User: The target is a bacterial alanine–glyoxylate transaminase.

Target sequence: MDQNGEHLFTGLRELRERHRLIGDVRGSGLMIGCELVTDIGTRQPATQQTAQLIQLCRERGVLIGKGGVDGSVLRIKPPYCITRDDADQILQAIDESLTGLEAVV

Starting antibody Fv, numbered sequentially along each chain: VH: EVQLVESGGGLIQPGGSLRLSCSASEFTFSDYPMTWVRQAPGKGLEWVSIIVPGGIAEYADSVKGRFSISRDDSRNTLYLQMNSLRAEDTAVYYCARKKDYIENDNWIAYLDIWGQGTMVTVSS VL: QSALTQPPSASGSPGQSVTISCTGTRSDPGDYDYISWYQQHPGKAPKLIISEYSKRASGVPARFSGSKSGNRASLTVSGLQTEDEADYYCSSTAFGTDGQVFGTGTKVTVL

Backbone model:
């Protein structure tokens, strides 16, 4: 349970290295916040891309919420009894959806 | 009616220990994150700790290492073990139910049910 | 690092309106989620009155309303009544945690 939440958190931080939209990833317990930005230097909030990402993840069977003042923070709170396969499914959905969004730009 | 009732408060000397209990009724306790919030006399509300279903806990920096939150889902009871108590821990301690969910893509969270509180006084 | 600042007090006569601000910093865009508001009468537990910036909790009179502009949330009590005299707190979840942040609190006095 805690190990699988750590796996999810670590995987999201690794996705940051491949996806310029990910500006920051923070986590505590099973709650993970993933900030999306259109520019790392200015930290311009990626409000539209966040809404689009949530829709793409939903189409892949993964439900993610958003928060933050500008609606540019993904709130990723997996089931309390998350499995390793659940964590990998979430990571794959986010990775594929971000790839799709970045290709359009 | 959904209800939370705290107990276990009292007068204790600095360095002492107390264990608070919060008895829950009329809801599926095991489904909800549960929170402790305290309020020093004449002061504002301060979050203390949360425990989610499954037992993962988080703490405010001011209590880390001294306080331990736990839950017994079979007894519908939340606990706060308070060790190494200090004068600044003097407060009314409330338990509260956290409700969180996604609606229209927004992650929403708030404390919807509160107990009436139990007073902890740490004094020499 | 998150902080929610409220005025320490506000006052109005019966029938008037009082507006309370809840302001966070914008140093980190994820510092706050949606704001909720709590009412606390003297000697009583807090009670949820507004969630999601503007959604009234069940049984809360329509004279309580909430709004948002940027990093500022506002609670307005219109048609002020003597029973509205209480302390009011805003609250949000901090970035990357299940923990809560409470505002500094506002004492509303009905004159």
């Amino acid at each position: 349970m805690d190990q699988n939440g750590e796996h999810l958190f670590t995987g999201l931080r690794e996705l940051r290295e491949r996806h310029r939209l990910i500006g920051d990833v923070r986590g505590s317990g099973l709650m993970i916040g993933c900030e999306l930005v259109t520019d790392i230097g200015t930290r311009q909030p990626a409000t539209q891309q966040t809404a689009q990402l949530i829709q793409l993840c939903r189409e892949r069977g993964v439900l993610i919420g958003k928060g933050g003042v500008d609606g540019s923070v993904l709130r990723i709170k997996p089931p309390y009894c998350i499995t390793r396969d659940d964590a990998d499914q979430i990571l794959q959905a986010i990775d594929e959806s971000l790839t799709g969004l970045e290709a359009v730009v | 009616e959904v209800q939370l009732v705290e107990s276990g408060g009292g007068l204790i000397q600095p360095g002492g220990s107390l264990r608070l209990s919060c008895s829950a009724s009329e809801f599926t306790f095991s489904d909800y994150p549960m929170t402790w919030v305290r309020q020093a006399p004449g002061k504002g509300l301060e979050w203390v700790s949360i425990i989610v279903p499954g037992g993962i806990a988080e703490y405010a920096d001011s209590v880390k290492g001294r306080f331990s939150i736990s839950r017994d889902d079979s007894r519908n009871t939340l606990y706060l073990q308070m060790n190494s108590l200090r004068a600044e821990d003097t407060a009314v301690y409330y338990c509260a139910r956290k409700k969180d969910y996604i609606e229209n893509d927004n992650w929403i969270a708030y404390l919807d049910i509160w107990g009436q509180g139990t007073m902890v006084t740490v004094s020499s | 690092q998150s902080a929610l600042t409220q005025p320490p007090s506000a006052s109005g006569s019966p029938g008037q309106s009082v507006t309370i601000s809840c302001t966070g910093t914008r140093s980190d865009p994820g510092d706050y989620d949606y704001i909720s508001w709590y009412q606390q009468h003297p000697g009583k537990a807090p009670k949820l009155i507004i969630s999601e910036y503007s959604k009234r909790a069940s049984g809360v009179p329509a004279r309580f309303s909430g709004s948002k502009s940027g990093n500022r949330a506002s609670l307005t009590v219109s048609g002020l009544q003597t029973e509205d005299e209480a302390d009011y707190y805003c609250s949000s979840t901090a970035f990357g945690t299940d923990g809560q942040v409470f505002g500094t609190g506002t004492k509303v006095t009905v004159l």

All structures and binding outcomes here come from computation rather than measurement.

Does heavy Trp107→Tyr improve binding to the target?

Expert: Yes, predicted binding improves. In CDR-H3, tyrosine keeps tryptophan's backbone hydrogen bond to target Lys66 and its packing against Met31 and Arg75, but no longer leans on Lys77. The smaller aromatic ring may fit more comfortably. This variant becomes the parent sequence.

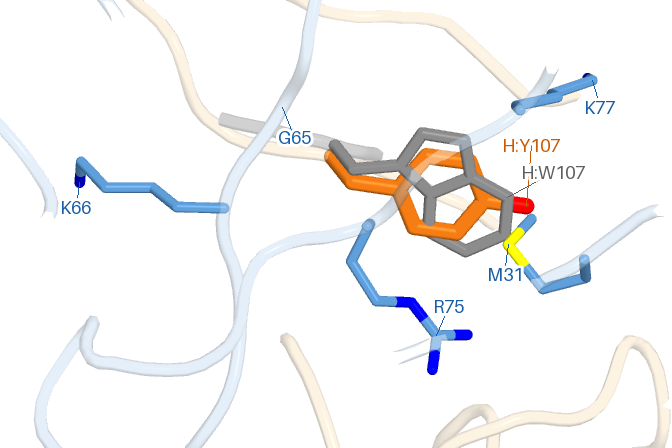
Heavy Trp107→Tyr near target Met31, Arg75 and Lys77, with the old side chain gray, the new one orange and target residues blue. Throughout, dashed lines are the polar contacts of just the one model drawn; a bond that most other predictions lack is treated as absent in the text.

User: Is heavy Asp105→Trp/light Gly96→His/light Thr97→Leu likely to make the binder stickier?

Expert: No, likely far less sticky. The parent's heavy Asp105 forms a salt bridge with target Arg58, and light Gly96 bonds to the backbone of target Ser28. Lost charge pairing or added bulk could hurt, but the variant cannot be placed reliably, so the cause is uncertain.

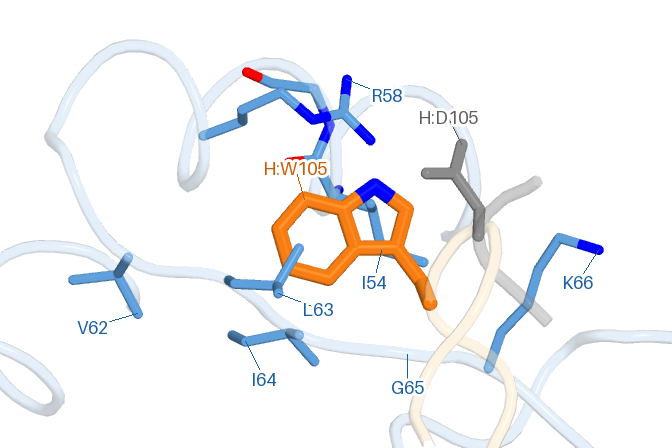
Heavy Asp105→Trp, laid onto the parent's pose, near target Ile54 and Arg58.

User: Is heavy Asp105→Tyr/heavy Tyr107→Asp/light Gly96→Ala a favourable change?

Expert: No, it is predicted to be strongly unfavourable. Heavy Tyr105 trades the salt bridge with target Arg58 for packing and a hydrogen bond to Gln55. Heavy Asp107 pairs with target Arg75 and Lys77 but leaves Met31, while light Ala96 still bonds to target Ser28. The new salt bridges apparently cannot offset the losses, though no single mutation can be blamed.

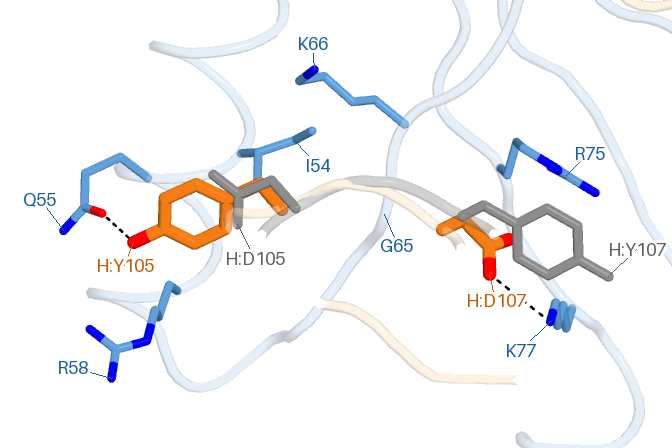
Heavy Asp105→Tyr/heavy Tyr107→Asp near target Arg58, Arg75 and Lys77.

User: Does heavy Pro33→Asp compromise recognition of the target?

Expert: No, predicted recognition improves. This CDR-H1 proline only grazes target Tyr80, whereas aspartate forms a salt bridge with target Lys77. That charge pairing probably outweighs the loss of heavy Val52's contact with target Tyr80. The mutation joins the parent sequence.

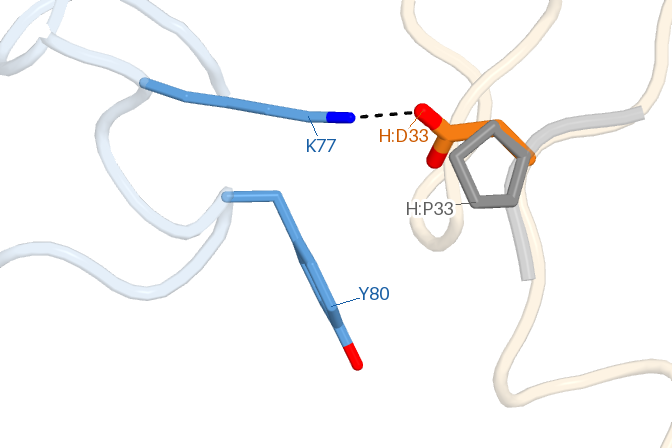
Heavy Pro33→Asp beside target Lys77 and Tyr80.

User: Does light Thr97→Gly improve binding?

Expert: No, the prediction is roughly neutral. The CDR-L3 backbone keeps its hydrogen bond to target Arg75 and adds one to Met31, suggesting that the threonine side chain contributes little. The parent stays unchanged.

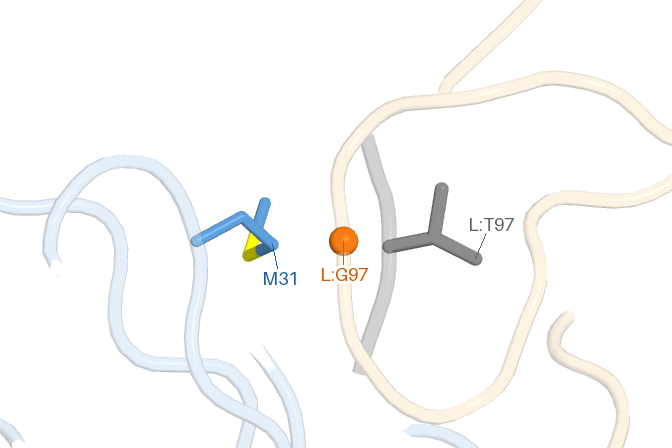
Light Thr97→Gly beside target Met31.

User: Is heavy Tyr107→Arg/light Pro29→Asn/light Tyr34→Glu likely to make it stickier?

Expert: No, likely much less sticky. Heavy Arg107 retains tyrosine's contacts but brings positive charge close to target Lys77. Light Asn29 exchanges a backbone bond to target Val69 for a hydrogen bond to target Arg26, and light Glu34 loses a faint contact with target Lys66 and Gly67. Repulsion is a plausible cause, but is not tested alone.

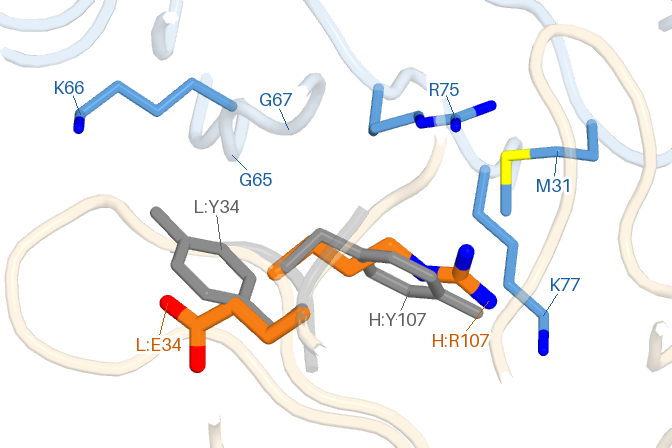
Heavy Tyr107→Arg/light Tyr34→Glu near target Lys66, Arg75 and Lys77.

User: Would heavy Tyr107→Met be favourable?

Expert: No, it is computed to be unfavourable. Methionine holds the backbone bond to target Lys66 and rests against Arg75, but loses the packing on Met31 and Gly65. A flexible chain seems to fill this space less well than tyrosine's flat ring.

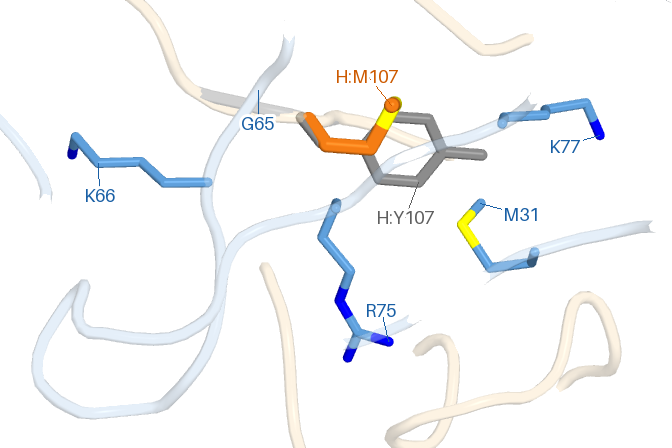
Heavy Tyr107→Met near target Met31, Gly65 and Arg75.

User: Does heavy Ile56→Leu/heavy Glu58→Asn/heavy Ile102→Pro compromise recognition?

Expert: Yes, predicted recognition is badly compromised. In CDR-H2, Leu56 keeps the packing on target Asp2 and Leu30, and heavy position 58 remains marginal. In CDR-H3, Pro102 gives up isoleucine's packing against target Leu63, Ile64 and Gly65. Light Asp98 also loses its salt bridge to target Lys77. The vacated hydrophobic patch is the likeliest cause, although the mutations are not separated.

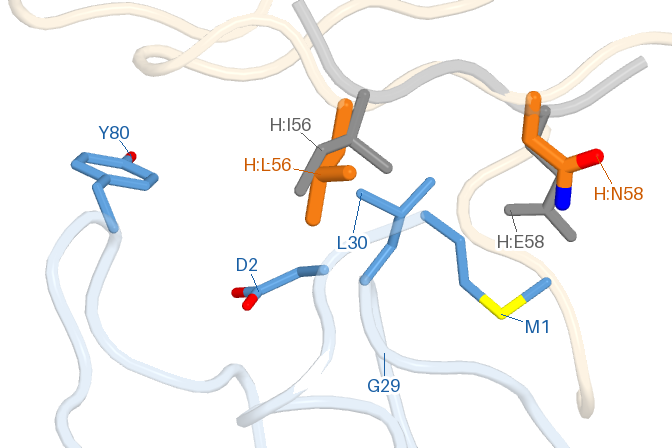
Heavy Ile56→Leu/heavy Glu58→Asn near target Met1, Asp2 and Leu30.

User: Does light Asp98→Gly improve binding?

Expert: No, predicted binding is about the same, so the parent is kept. Glycine loses the salt bridge to target Lys77 and most of the packing on Leu30 and Met31. Heavy Asp33 and Asp100 also pair with that lysine, which may make this aspartate dispensable.

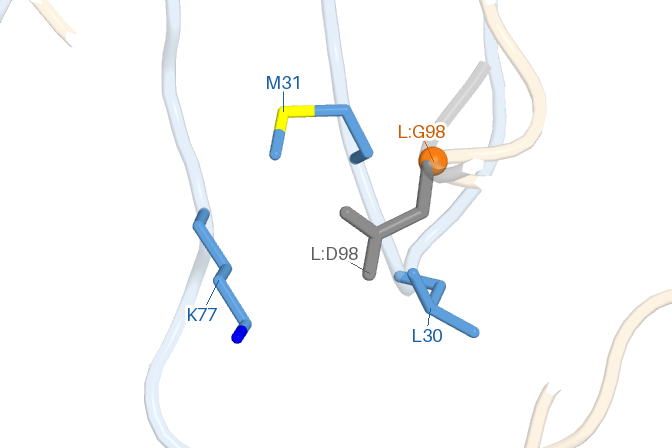
Light Asp98→Gly near target Leu30, Met31 and Lys77.

User: Is heavy Ile56→Glu/light Phe95→Trp/light Thr97→Gly likely to make it stickier?

Expert: Yes, likely stickier. Heavy Glu56 still packs against target Asp2 and Leu30 and adds a hydrogen bond to the Asp2 backbone. Light Trp95 covers the same target strand residues as phenylalanine, namely Asp24, Arg26, Gly33, Glu35 and Val73, and gains a backbone bond to Arg75. Light Gly97 keeps its own bond to that arginine, while light Asp98 loses its salt bridge.

Since Gly97 alone is neutral, the gain probably involves Glu56, Trp95 or both. All three enter the parent sequence.

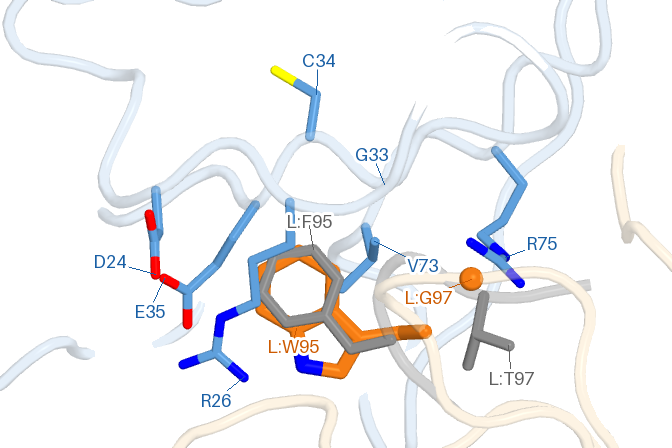
Light Phe95→Trp/light Thr97→Gly near target Arg26, Glu35, Val73 and Arg75.

User: Is heavy Asp33→Tyr/light Asp33→Asn/light Gly96→Asn favourable?

Expert: No, the prediction is strongly unfavourable. Heavy Tyr33 packs against target Lys77 without the salt bridge. Light Asn33, in CDR-L1, loses aspartate's salt bridge to target Arg75 and hydrogen bond to Gly68. Light Asn96 swaps a backbone bond to target Gly27 for packing on target Arg26. Removing acids from this basic patch probably hurts, though each mutation's share is unknown.

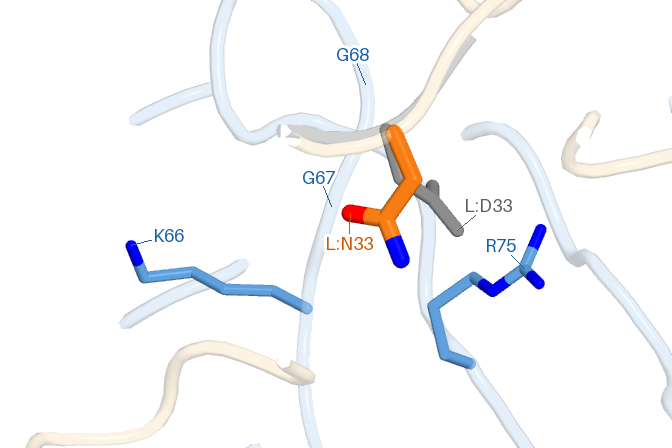
Light Asp33→Asn near target Gly67, Gly68 and Arg75.

User: Does heavy Glu58→Met compromise recognition?

Expert: No, predicted recognition is essentially unaffected. Both side chains lie against target Leu30, so charge seems unimportant here. Light Gly96 and Gly97 lose backbone bonds to the target at no evident cost. The parent keeps glutamate.

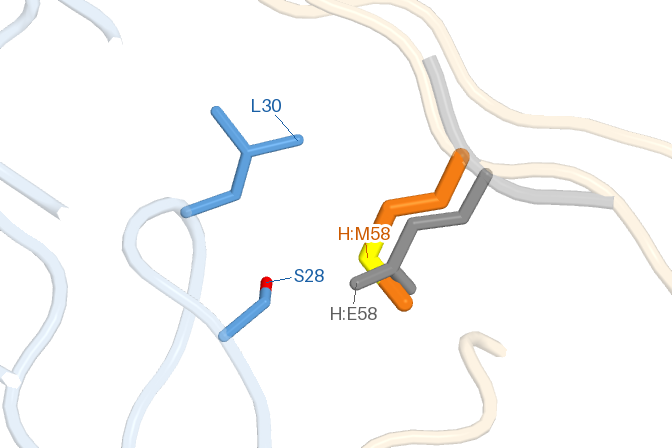
Heavy Glu58→Met near target Ser28 and Leu30.

User: Does heavy Gly54→Lys/heavy Asp100→Gly/light Pro29→Phe improve binding?

Expert: No, it makes predicted binding far worse. Heavy Lys54 gains a salt bridge with target Asp2 and packs on Tyr80, which glycine only brushes. Heavy Gly100 loses the salt bridge to target Lys77, though light Asp98 regains one. Light position 29 shifts from target Arg43 to Val69, and salt bridges from light Arg26 to target Asp70 and from light Asp28 to target Arg26 disappear. This variant alone cannot show which mutation matters most.

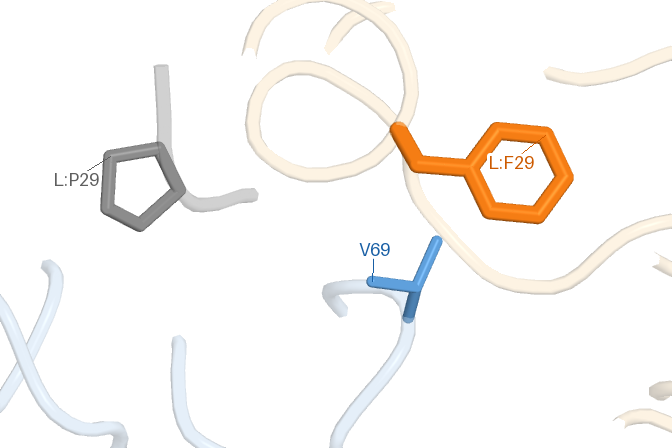
Light Pro29→Phe near target Val69, with the parent laid onto the new pose.

User: Is light Pro29→Asp likely to make it stickier?

Expert: No, likely unchanged. Proline's contact with target Arg43 gives way to a backbone hydrogen bond to target Arg26. Light Asp28 loses its salt bridge, while light Arg26 gains one with target Glu35. CDR-L1 seems to exchange comparable contacts, and the parent stands.

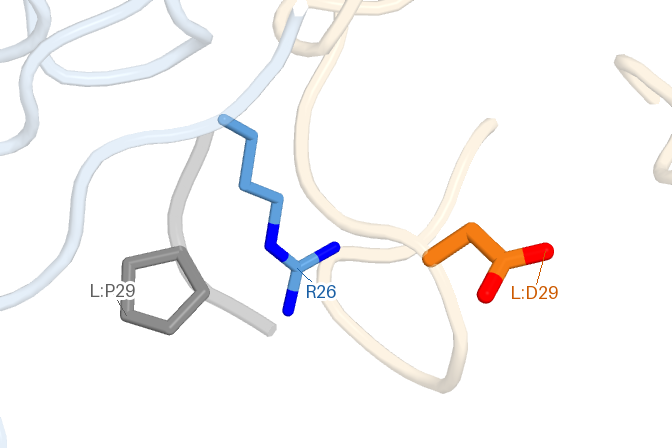
Light Pro29→Asp near target Arg26, with the parent laid onto the new pose.

User: Is light Pro29→Phe favourable by itself?

Expert: It is predicted to be neither favourable nor harmful, and is not carried forward. The ring leaves target Arg43 and only skims target Arg26. Light Asp28 again loses its salt bridge, while light Trp95 gains packing on target Arg75. This tolerance suggests that the large drop with heavy Gly54→Lys/heavy Asp100→Gly involves one or both of those mutations.

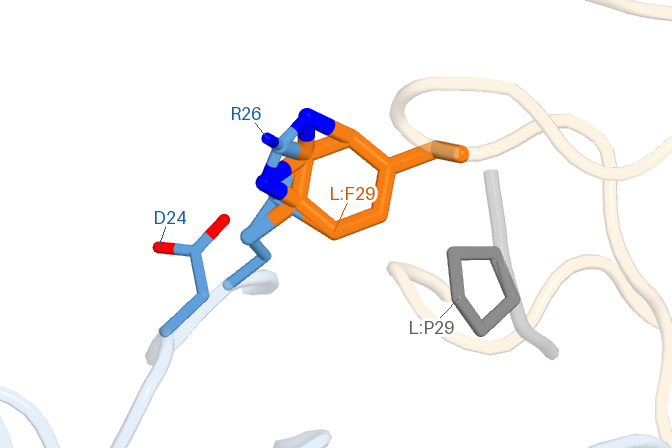
Light Pro29→Phe near target Asp24 and Arg26, with the parent laid onto the new pose.

User: Which design is best overall?

Expert: The best carries heavy Pro33→Asp/heavy Ile56→Glu/heavy Trp107→Tyr/light Phe95→Trp/light Thr97→Gly. It is predicted to bind far better than the start, with a confidently modelled interface.

Final sequence: VH: EVQLVESGGGLIQPGGSLRLSCSASEFTFSDYDMTWVRQAPGKGLEWVSIIVPGGEAEYADSVKGRFSISRDDSRNTLYLQMNSLRAEDTAVYYCARKKDYIENDNYIAYLDIWGQGTMVTVSS VL: QSALTQPPSASGSPGQSVTISCTGTRSDPGDYDYISWYQQHPGKAPKLIISEYSKRASGVPARFSGSKSGNRASLTVSGLQTEDEADYYCSSTAWGGDGQVFGTGTKVTVL

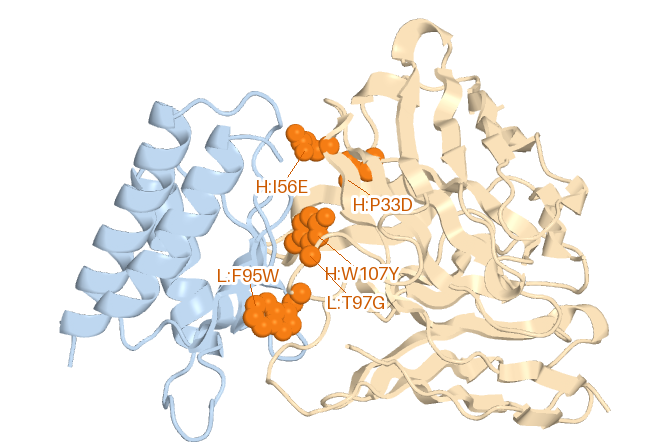
The final complex, with the target pale blue, the binder pale orange and side chains that differ from the start as orange spheres.

User: What does this target want from a binder?

Expert: The predictions favour acidic side chains facing its basic residues: heavy Asp33 and Asp100 at target Lys77, light Asp33 at target Arg75, and heavy Asp105 at target Arg58. Only heavy Asp33 is tested alone.

They also favour tyrosine over tryptophan or methionine at heavy 107, against target Met31 and Arg75, and retaining heavy Ile102 on target Leu63 to Gly65. Light Trp95 across the target's strands and heavy Glu56 at its N-terminus are supported jointly. Heavy 58 and light 29, 97 and 98 tolerate the single mutations tried.

Stripping those key acids, placing a charge at heavy 107, putting proline at heavy 102 or enlarging light Gly96 is best avoided. Each appears only in combinations predicted to bind far worse, so its individual cost remains uncertain.